The target is a bacterial DUF86 domain-containing protein.

Target sequence: MEADQLGRLRDILEAARLIARYVANTSENAFLGDTQKQDAVIRRLEIIGEATAHLNENTRREVPALPFRKMRGMRNIVAHEYANVNLKIVWEVATVHVPEVCAALEQFFARQEE

Starting minibinder sequence: MSKKEQNKILAILAKIVDFFEPELKEKIAAHEAKSENDDDDDDETEEVDQKLFMAEVLLRVAKKEIKEGGEHSVEDVITLLAIVYPIFNQLQ

Predicted starting complex, target first:
């Protein structure tokens, strides 16, 4: 795997870990009322989706546990005019789907250190 | 709206969600079978990936809202399904 690809995977893992920290010990109702936390999570989802667009086919084969289809979807998760519904969507992605990304990359990098 | 009326509407909305879920699962399976080709990275594949993921998330959130049955759940589920329906038309 090329060095730039490893760097993009590290960027994705960092963003996923930040999302996990932002939603830790937070209820959905608290998240819906916290504009700063909402913006931070949305920005990190966009970062994950953007970095995923630069992952080549060889990288995707080397990390088969990574949910690439879902990660591509994270780039454009926020729709225009659906304020409360958008944030419920963001909450679902941040609490259900991002942990899958985080676990896959943590396992991958742990194996690289062996 | 009375709680009884809300529950009746949520039950109807649950049937609509149940209609979309198996069709979505079938579309995801068909798409993943095709994505083993060397062209699965192009813009068309990325667009389909985004639509499938969004539809999957929208239906999951709709199911949670139906189960919760909160004050705004009917309105929110209608909004979620209004987003899902055009996505299904685009997925062919």
């Amino acid at each position: 795997m090329e060095a730039d690809q490893l760097g993009r995977l590290r960027d994705i893992l960092e963003a996923a870990r930040l999302i996990a920290r932002y939603v830790a010990n937070t209820s959905e109702n608290a998240f819906l009322g916290d504009t700063q936390k909402q913006d931070a999570v949305i920005r990190r989802l966009e970062i994950i989706g953007e970095a995923t667009a630069h992952l080549n086919e060889n990288t995707r084969r080397e990390v088969p546990a990574l949910p690439f289809r879902k990660m591509r979807g994270m780039r454009n998760i926020v729709a225009h005019e659906y304020a409360n519904v958008n944030l419920k969507i963001v909450w679902e992605v941040a609490t259900v789907h991002v942990p899958e990304v985080c676990a896959a990359l943590e396992q991958f990098f742990a194996r690289q250190e062996e | 709206m009375s709680k009884k009326e809300q529950n009746k509407i949520l039950a109807i909305l649950a049937k609509i969600v149940d209609f979309f879920e198996p069709e979505l699962k079938e579309k995801i399976a068909a798409h993943e079978a095709k994505s083993e080709n060397d062209d699965d990275d192009d813009d068309e594949t990325e667009e389909v990936d985004q639509k499938l993921f969004m539809a999957e998330v929208l239906l999951r959130v709709a199911k949670k809202e139906i189960k919760e049955g909160g004050e705004h759940s009917v309105e929110d589920v209608i909004t979620l399904l209004a987003i899902v329906y055009p996505i299904f038309n685009q997925l062919q």

All structures and binding outcomes here are computed predictions, not measurements.

## Variant 1: M54S, R60G, I83E

In the starting binder, Met54 rests on target Ile77, Arg60 forms a salt bridge with target Glu92, and Ile83 meets target Tyr82. Should M54S, R60G and I83E go into the affinity-maturation round?

Prediction: Yes; they seem to boost binding, and this becomes the working design.

Binder Ser54 and Gly60 only graze the target, while Glu83 stays against target Tyr82. Binder Glu56, Val61 and Lys64 gain packing with target His97, Ile89 and Glu92 respectively. Smaller side chains may let the binder's second helix settle closer, though no single edit can be credited.

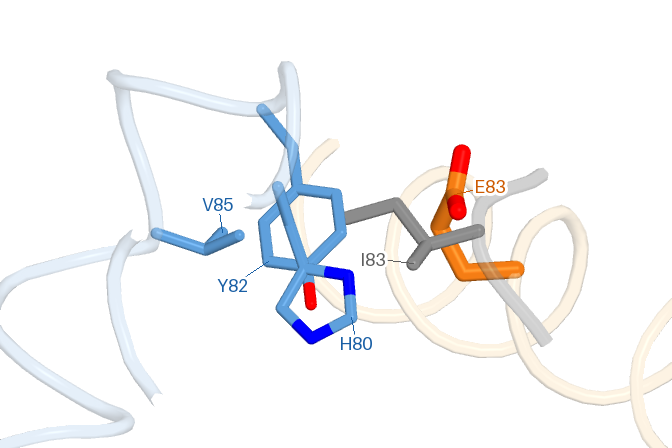
I83E near target His80, Tyr82 and Val85, with the old side chain gray, the new one orange and target residues blue. In every panel, a dashed line is a polar contact in that particular model; the text goes by what most predictions agree on, which may be fewer bonds.

## Variant 2: F53A, V57I

On the second helix, binder Phe53 nestles among target Lys70, Gly73, Met74, Ile77, Val93 and His97, and binder Val57 meets target Ile89, Glu92 and Val93. Do F53A and V57I render the binder less effective?

Prediction: Yes, far less effective. Both are dropped.

Binder Ala53 touches only target Arg69, and binder Ile57 contacts target Ile77 and Val93. A slightly larger neighbor probably cannot fill the space the aromatic ring leaves.

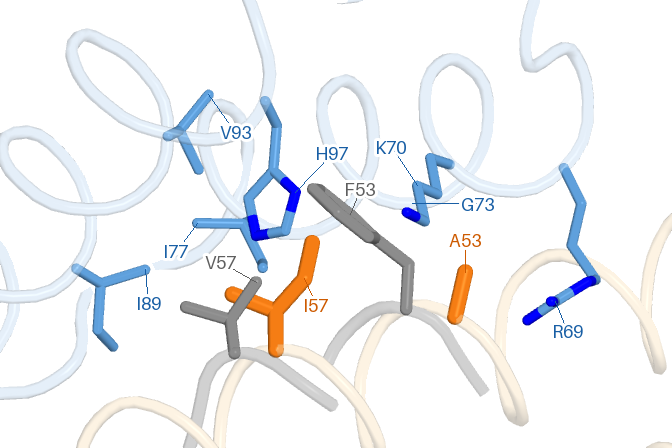
F53A and V57I near target Arg69, Lys70, Gly73, Ile77, Ile89, Val93 and His97.

## Variant 3: E65D, E83G

Binder Glu65 pairs with target Lys88, and binder Glu83, on the third helix, leans on target Tyr82. Would E65D and E83G hurt how this binder sticks?

Prediction: No, likely no real effect. The working design stands.

Binder Asp65 keeps the salt bridge, while Gly83 makes no lasting contact. A shorter acid appears sufficient at 65, and the side chain at 83 looks dispensable.

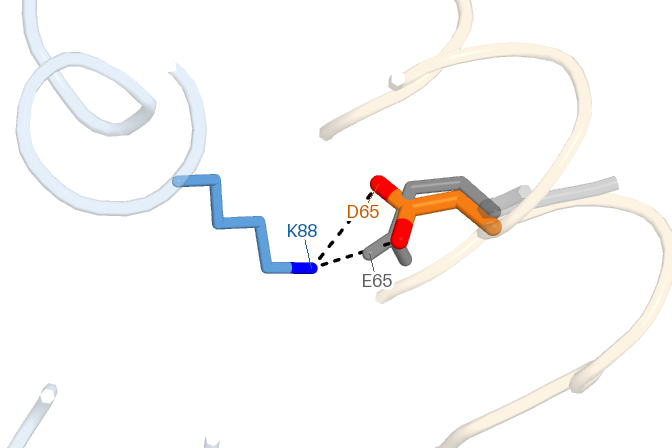
E65D beside target Lys88.

## Variant 4: E32R, D49N

Binder Glu32, on the first helix, forms a salt bridge with target Arg69, and binder Asp49, on the second, forms one with target Arg72. With E32R and D49N, would you call the result a stronger or weaker binder?

Prediction: Weaker. Neither edit is kept.

Binder Arg32 puts positive charge beside target Arg69, and neutral Asn49 in the binder loses its hold on target Arg72. Either could be costly against this basic patch.

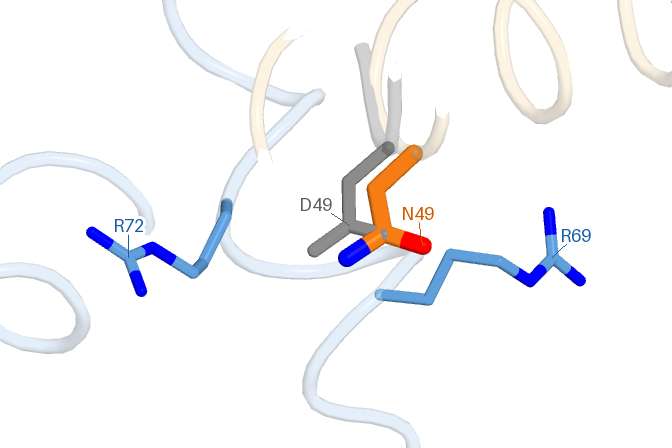
D49N beside target Arg69 and Arg72.

## Variant 5: D49V, K64Y

Binder Asp49 lies against target Arg69 and bridges to Arg72, while binder Lys64 pairs with target Glu92. Evaluate D49V with K64Y: better binder, worse binder, or equivalent?

Prediction: Worse binder. Both are set aside.

Binder Val49 still touches both arginines, and Tyr64 just brushes target Glu28. Both salt bridges are gone, suggesting that packing alone cannot replace charge pairing.

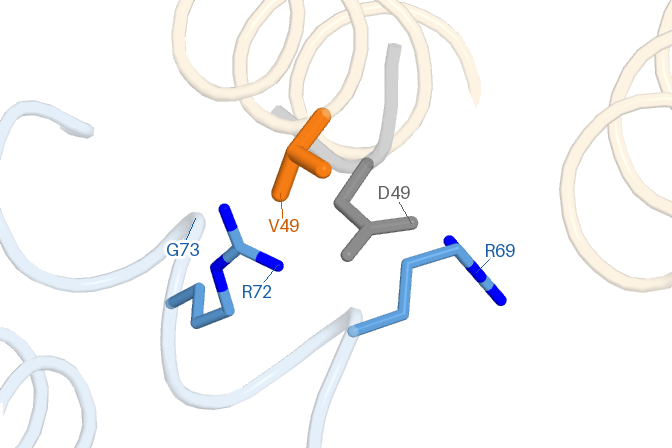
D49V near target Arg69, Arg72 and Gly73.

## Variant 6: E46Y, V48T

Early in the binder's second helix, Glu46 rests against target Arg72, while binder Val48 has no steady partner. Should E46Y and V48T go into affinity maturation?

Prediction: Optional; binding seems unaffected. They are left out.

Binder Tyr46 keeps the same contact and Thr48 stays uninvolved, so position 46 apparently needs no acid.

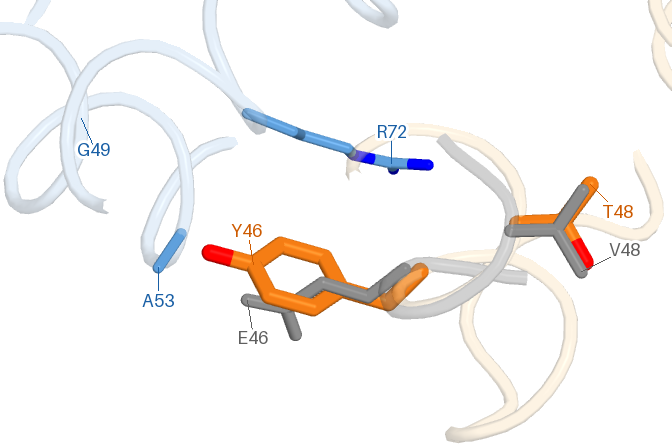
E46Y and V48T near target Gly49, Ala53 and Arg72.

## Variant 7: D38E, E46R, E68L

Binder Asp38 skims target Glu57, binder Glu46 touches target Arg72, and binder Glu68 sits near the like-charged target Glu28. Do D38E, E46R and E68L make the binder less effective?

Prediction: No; about equally effective. None is adopted.

In the binder, Glu38 remains marginal, Leu68 has no lasting contact, and Arg46 lies against target Arg72 despite their shared charge. These sites seem tolerant, although removing one repulsion could mask adding another.

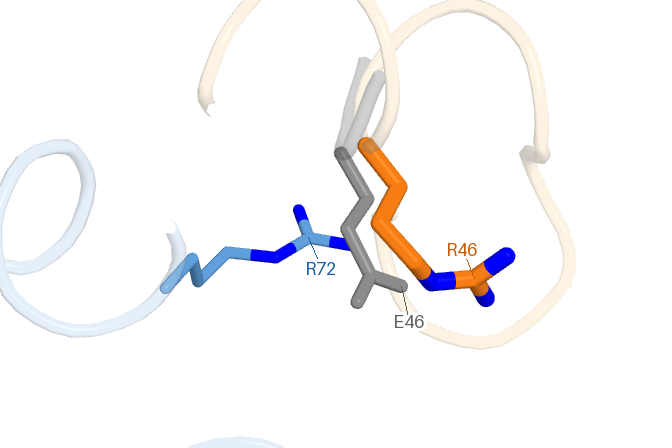
E46R beside target Arg72.

## Variant 8: D39G, E46I

Binder Asp39 is a loop residue with no steady target contact, and Glu46 leans on target Arg72. Would D39G and E46I hurt the binder's grip?

Prediction: No, they should help, actually. Both join the working design.

Binder Ile46 stays against target Arg72, and binder Gly39 grazes target Glu57. Binder Asp41 gains a salt bridge to target Arg72, and binder Val57 reaches target Ile77. Glycine may free the loop to place its acids better, or isoleucine may suit arginine's hydrocarbon stem; neither edit is tested alone.

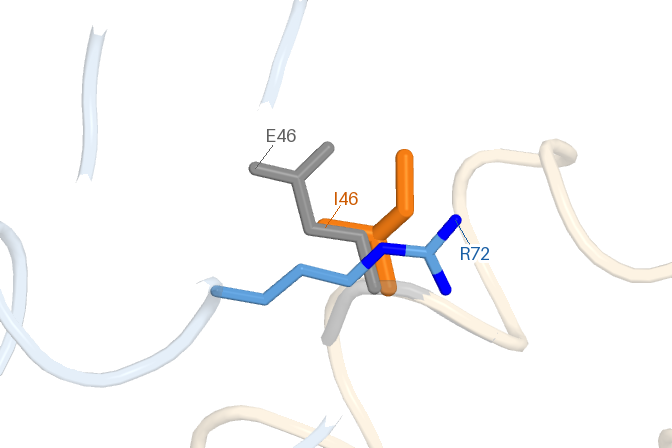
E46I beside target Arg72.

## Variant 9: I28D, F53M, L58W

Binder Ile28 touches target Arg69, binder Phe53 fills the site around target Gly73, and binder Leu58 meets target Tyr82 and Ile89. Would I28D, F53M and L58W give a stronger or weaker binder?

Prediction: Much weaker. All are discarded.

Binder Asp28 gains a salt bridge to target Arg69, but binder Met53 misses target Ile77 and Val93, and binder Trp58 loses target Tyr82. The lost hydrophobic fit probably outweighs the new charge pair.

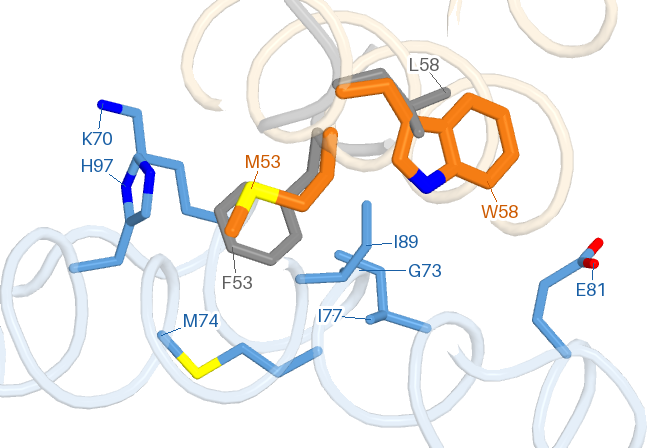
F53M and L58W near target Lys70, Gly73, Met74, Ile77, Ile89 and His97.

## Variant 10: D40S, Q92N

Binder loop residue Asp40 has a salt bridge to target Arg60 and a backbone hydrogen bond to target Arg72. The binder's terminal Gln92 has no steady partner. Are D40S and Q92N better, worse, or equivalent?

Prediction: Equivalent. The working design is unchanged.

Binder Ser40 only brushes target Arg72, and binder Asn92 remains uninvolved. Relief from repulsion with nearby target Glu57 may offset the lost bonds.

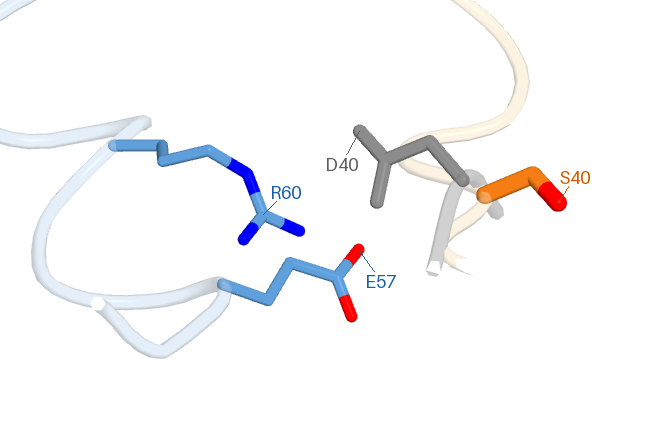
D40S near target Glu57 and Arg60.

## Variant 11: A30E, E68K, Q90E

Binder Ala30 and Gln90 make no lasting target contact, while Glu68 neighbors target Glu28. Do A30E, E68K and Q90E belong in the affinity-maturation round?

Prediction: Optional; binding looks about the same. They are not carried forward.

Binder Glu30 and Glu90 remain bystanders. Binder Lys68 bridges to target Glu28 but also approaches target Lys88, so attraction and repulsion may cancel.

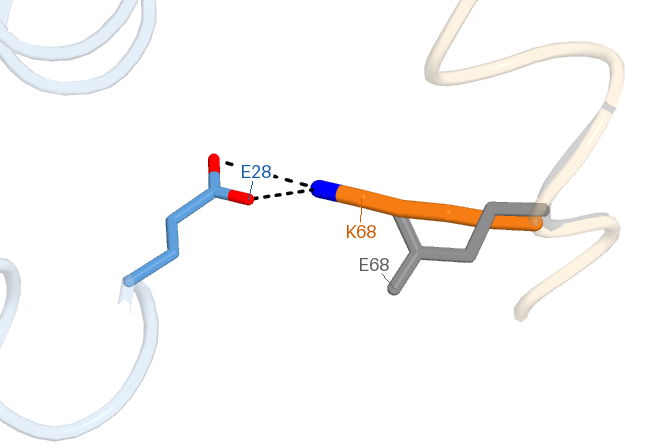
E68K beside target Glu28.

## Variant 12: F53T, E56D, E83Q

A turn from the widely contacting Phe53, binder Glu56 bridges to target Arg69 and Lys70 and touches His97. Binder Glu83 meets target Tyr82. Do F53T, E56D and E83Q render the binder less effective?

Prediction: Yes, by a wide margin. None is kept.

Binder Thr53 hydrogen-bonds to the backbone of target Arg69 but loses target Met74, Ile77, Val93 and His97. Binder Asp56 has no steady contact, and Gln83 skims target Val85. The side chains at 53 and 56 are probably too short to reach those lost partners.

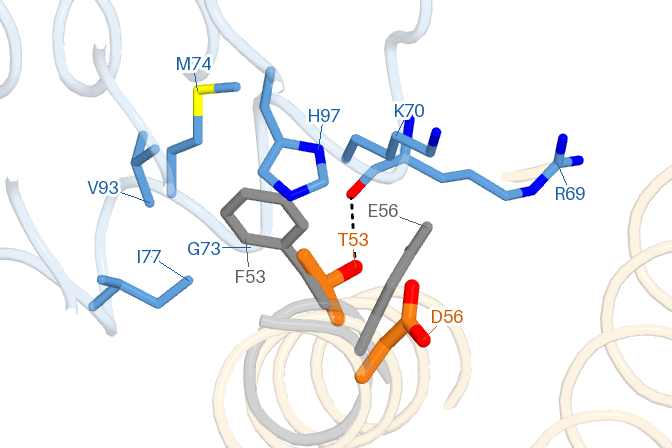
F53T and E56D near target Arg69, Lys70, Met74, Ile77, Val93 and His97.

## Variant 13: D49Q, S54Y, K64I

Binder Asp49 and Lys64 pair with target Arg72 and Glu92 respectively, while binder Ser54 grazes target Asn76, Ile77 and Tyr82. Would D49Q, S54Y and K64I hurt binding?

Prediction: Yes, they are expected to hurt badly. The working design stays.

Binder Gln49 hydrogen-bonds to target Arg72, binder Ile64 hardly reaches target Glu92, and binder Tyr54 meets target Ile77 and Ile89. The same salt bridges vanish as in variant 5, and tyrosine's bulk may explain why binder Glu56, Val57 and Leu58 also lose contacts.

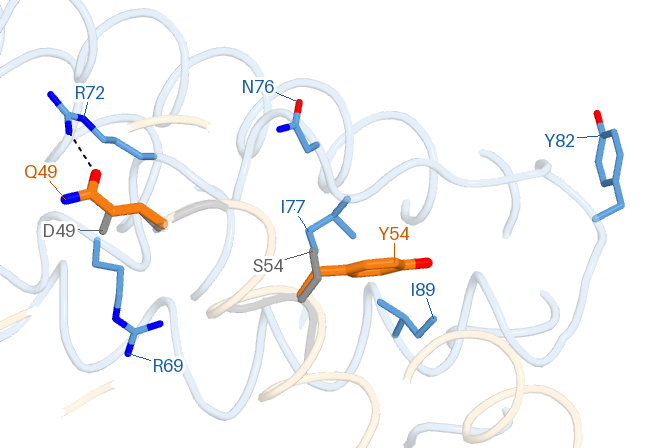
D49Q and S54Y near target Arg69, Arg72, Asn76, Ile77, Tyr82 and Ile89.

## Variant 14: E32Q, L52E, F53K

Binder Glu32 and Leu52 both engage target Arg69, and binder Phe53 reaches target Met74, Ile77 and Val93. With E32Q, L52E and F53K, is the binder stronger or weaker?

Prediction: Far weaker. The edits are dropped.

No reliable bound arrangement emerges, so contacts cannot explain the result. Putting a charged lysine into a largely hydrophobic site is a plausible cause.

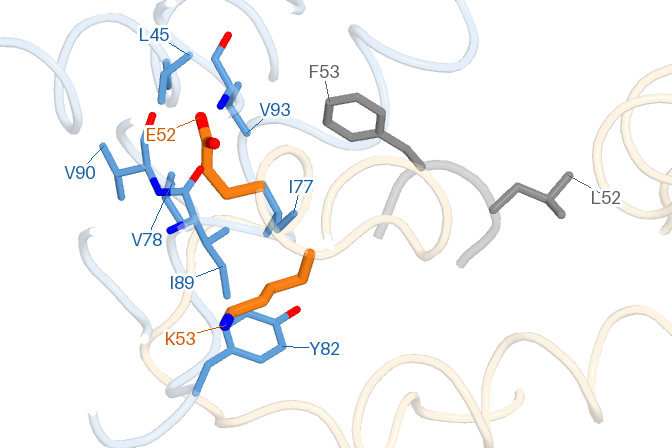
F53K and L52E, overlaid on the working design's pose, with target Leu45, Ile77, Val78, Tyr82, Ile89, Val90 and Val93.

## Variant 15: L52Y, E56N, E83M

Binder Leu52 lies along target Arg69, binder Glu56 pairs with target Arg69 and Lys70, and binder Glu83 touches target Tyr82. Evaluate L52Y, E56N and E83M: better, worse, or equivalent?

Prediction: A far worse binder. None is adopted.

Binder Tyr52 loses steady contact, Asn56 merely brushes target His97, and binder Met83 keeps target Tyr82. Losing the acid at 56 likely matters, as in variant 12, and new contacts from the first helix do not appear to compensate.

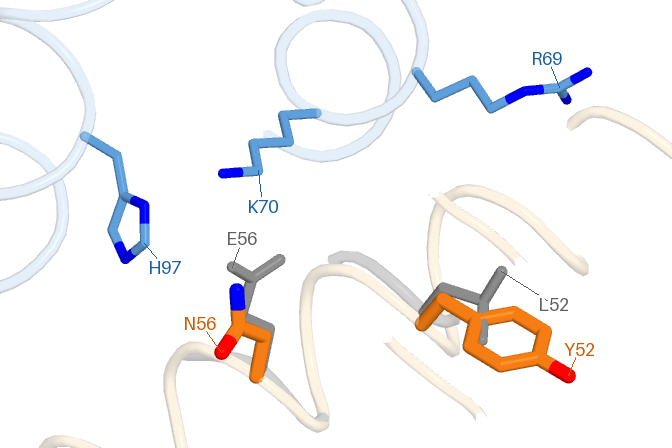
E56N and L52Y near target Arg69, Lys70 and His97.

## Variant 16: V57K, V61W

Binder Val57 and Val61 together cover target Ile77, Lys88, Ile89, Glu92 and Val93. Should V57K and V61W go into affinity maturation?

Prediction: No; they seem to undermine binding severely, and are left out.

The complex is too uncertain to read contacts from. A charge and a bulky ring probably fit poorly where compact valines lay against the target.

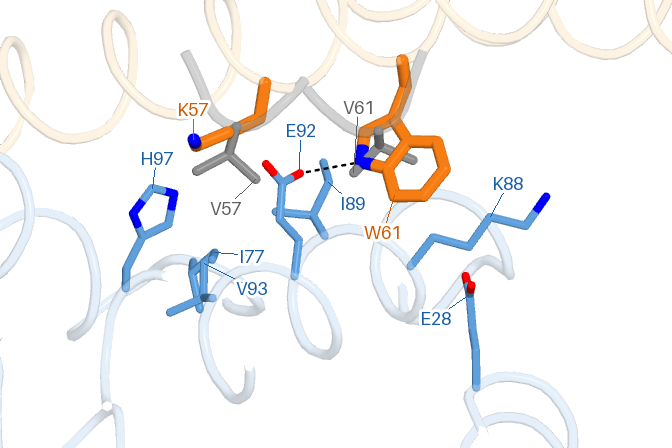
V57K and V61W with target Ile77, Lys88, Ile89, Glu92 and Val93.

## The resulting design

The overall best is variant 8, carrying D39G, E46I, M54S, R60G and I83E. It is predicted to bind far better than the start, with a confidently modelled interface.

Final sequence: MSKKEQNKILAILAKIVDFFEPELKEKIAAHEAKSENDGDDDDETIEVDQKLFSAEVLLGVAKKEIKEGGEHSVEDVITLLAEVYPIFNQLQ

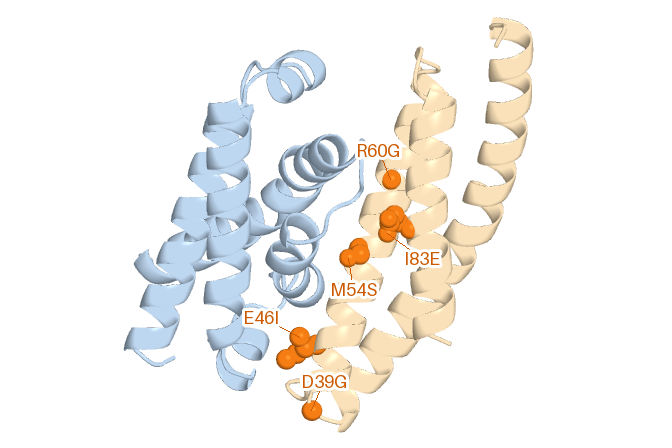
The whole final complex, with the target pale blue, the binder pale orange and side chains that differ from the start as orange spheres.

## What this target wants

The predictions favor a hydrophobic center on the binder's second helix: Phe53, compact Val57 and Val61, and Leu58, together covering target Met74, Ile77, Tyr82, Ile89 and Val93. Every variant replacing Phe53 is predicted to bind far worse, though edits always come in groups, so individual roles are inferred.

Around that center, they favor complementary charges: binder Asp49 for target Arg72, the longer acid Glu56 for target Arg69 and Lys70, and probably binder Glu32 and Lys64 for target Arg69 and Glu92 respectively. Small residues at binder positions 39, 54 and 60 accompany the predicted gains, while 40, 46, 68 and 83 appear tolerant.

The predictions argue against shrinking binder position 53, adding charge or bulky rings to the hydrophobic center, and neutralizing the flanking salt bridges at 49, 56 and 64.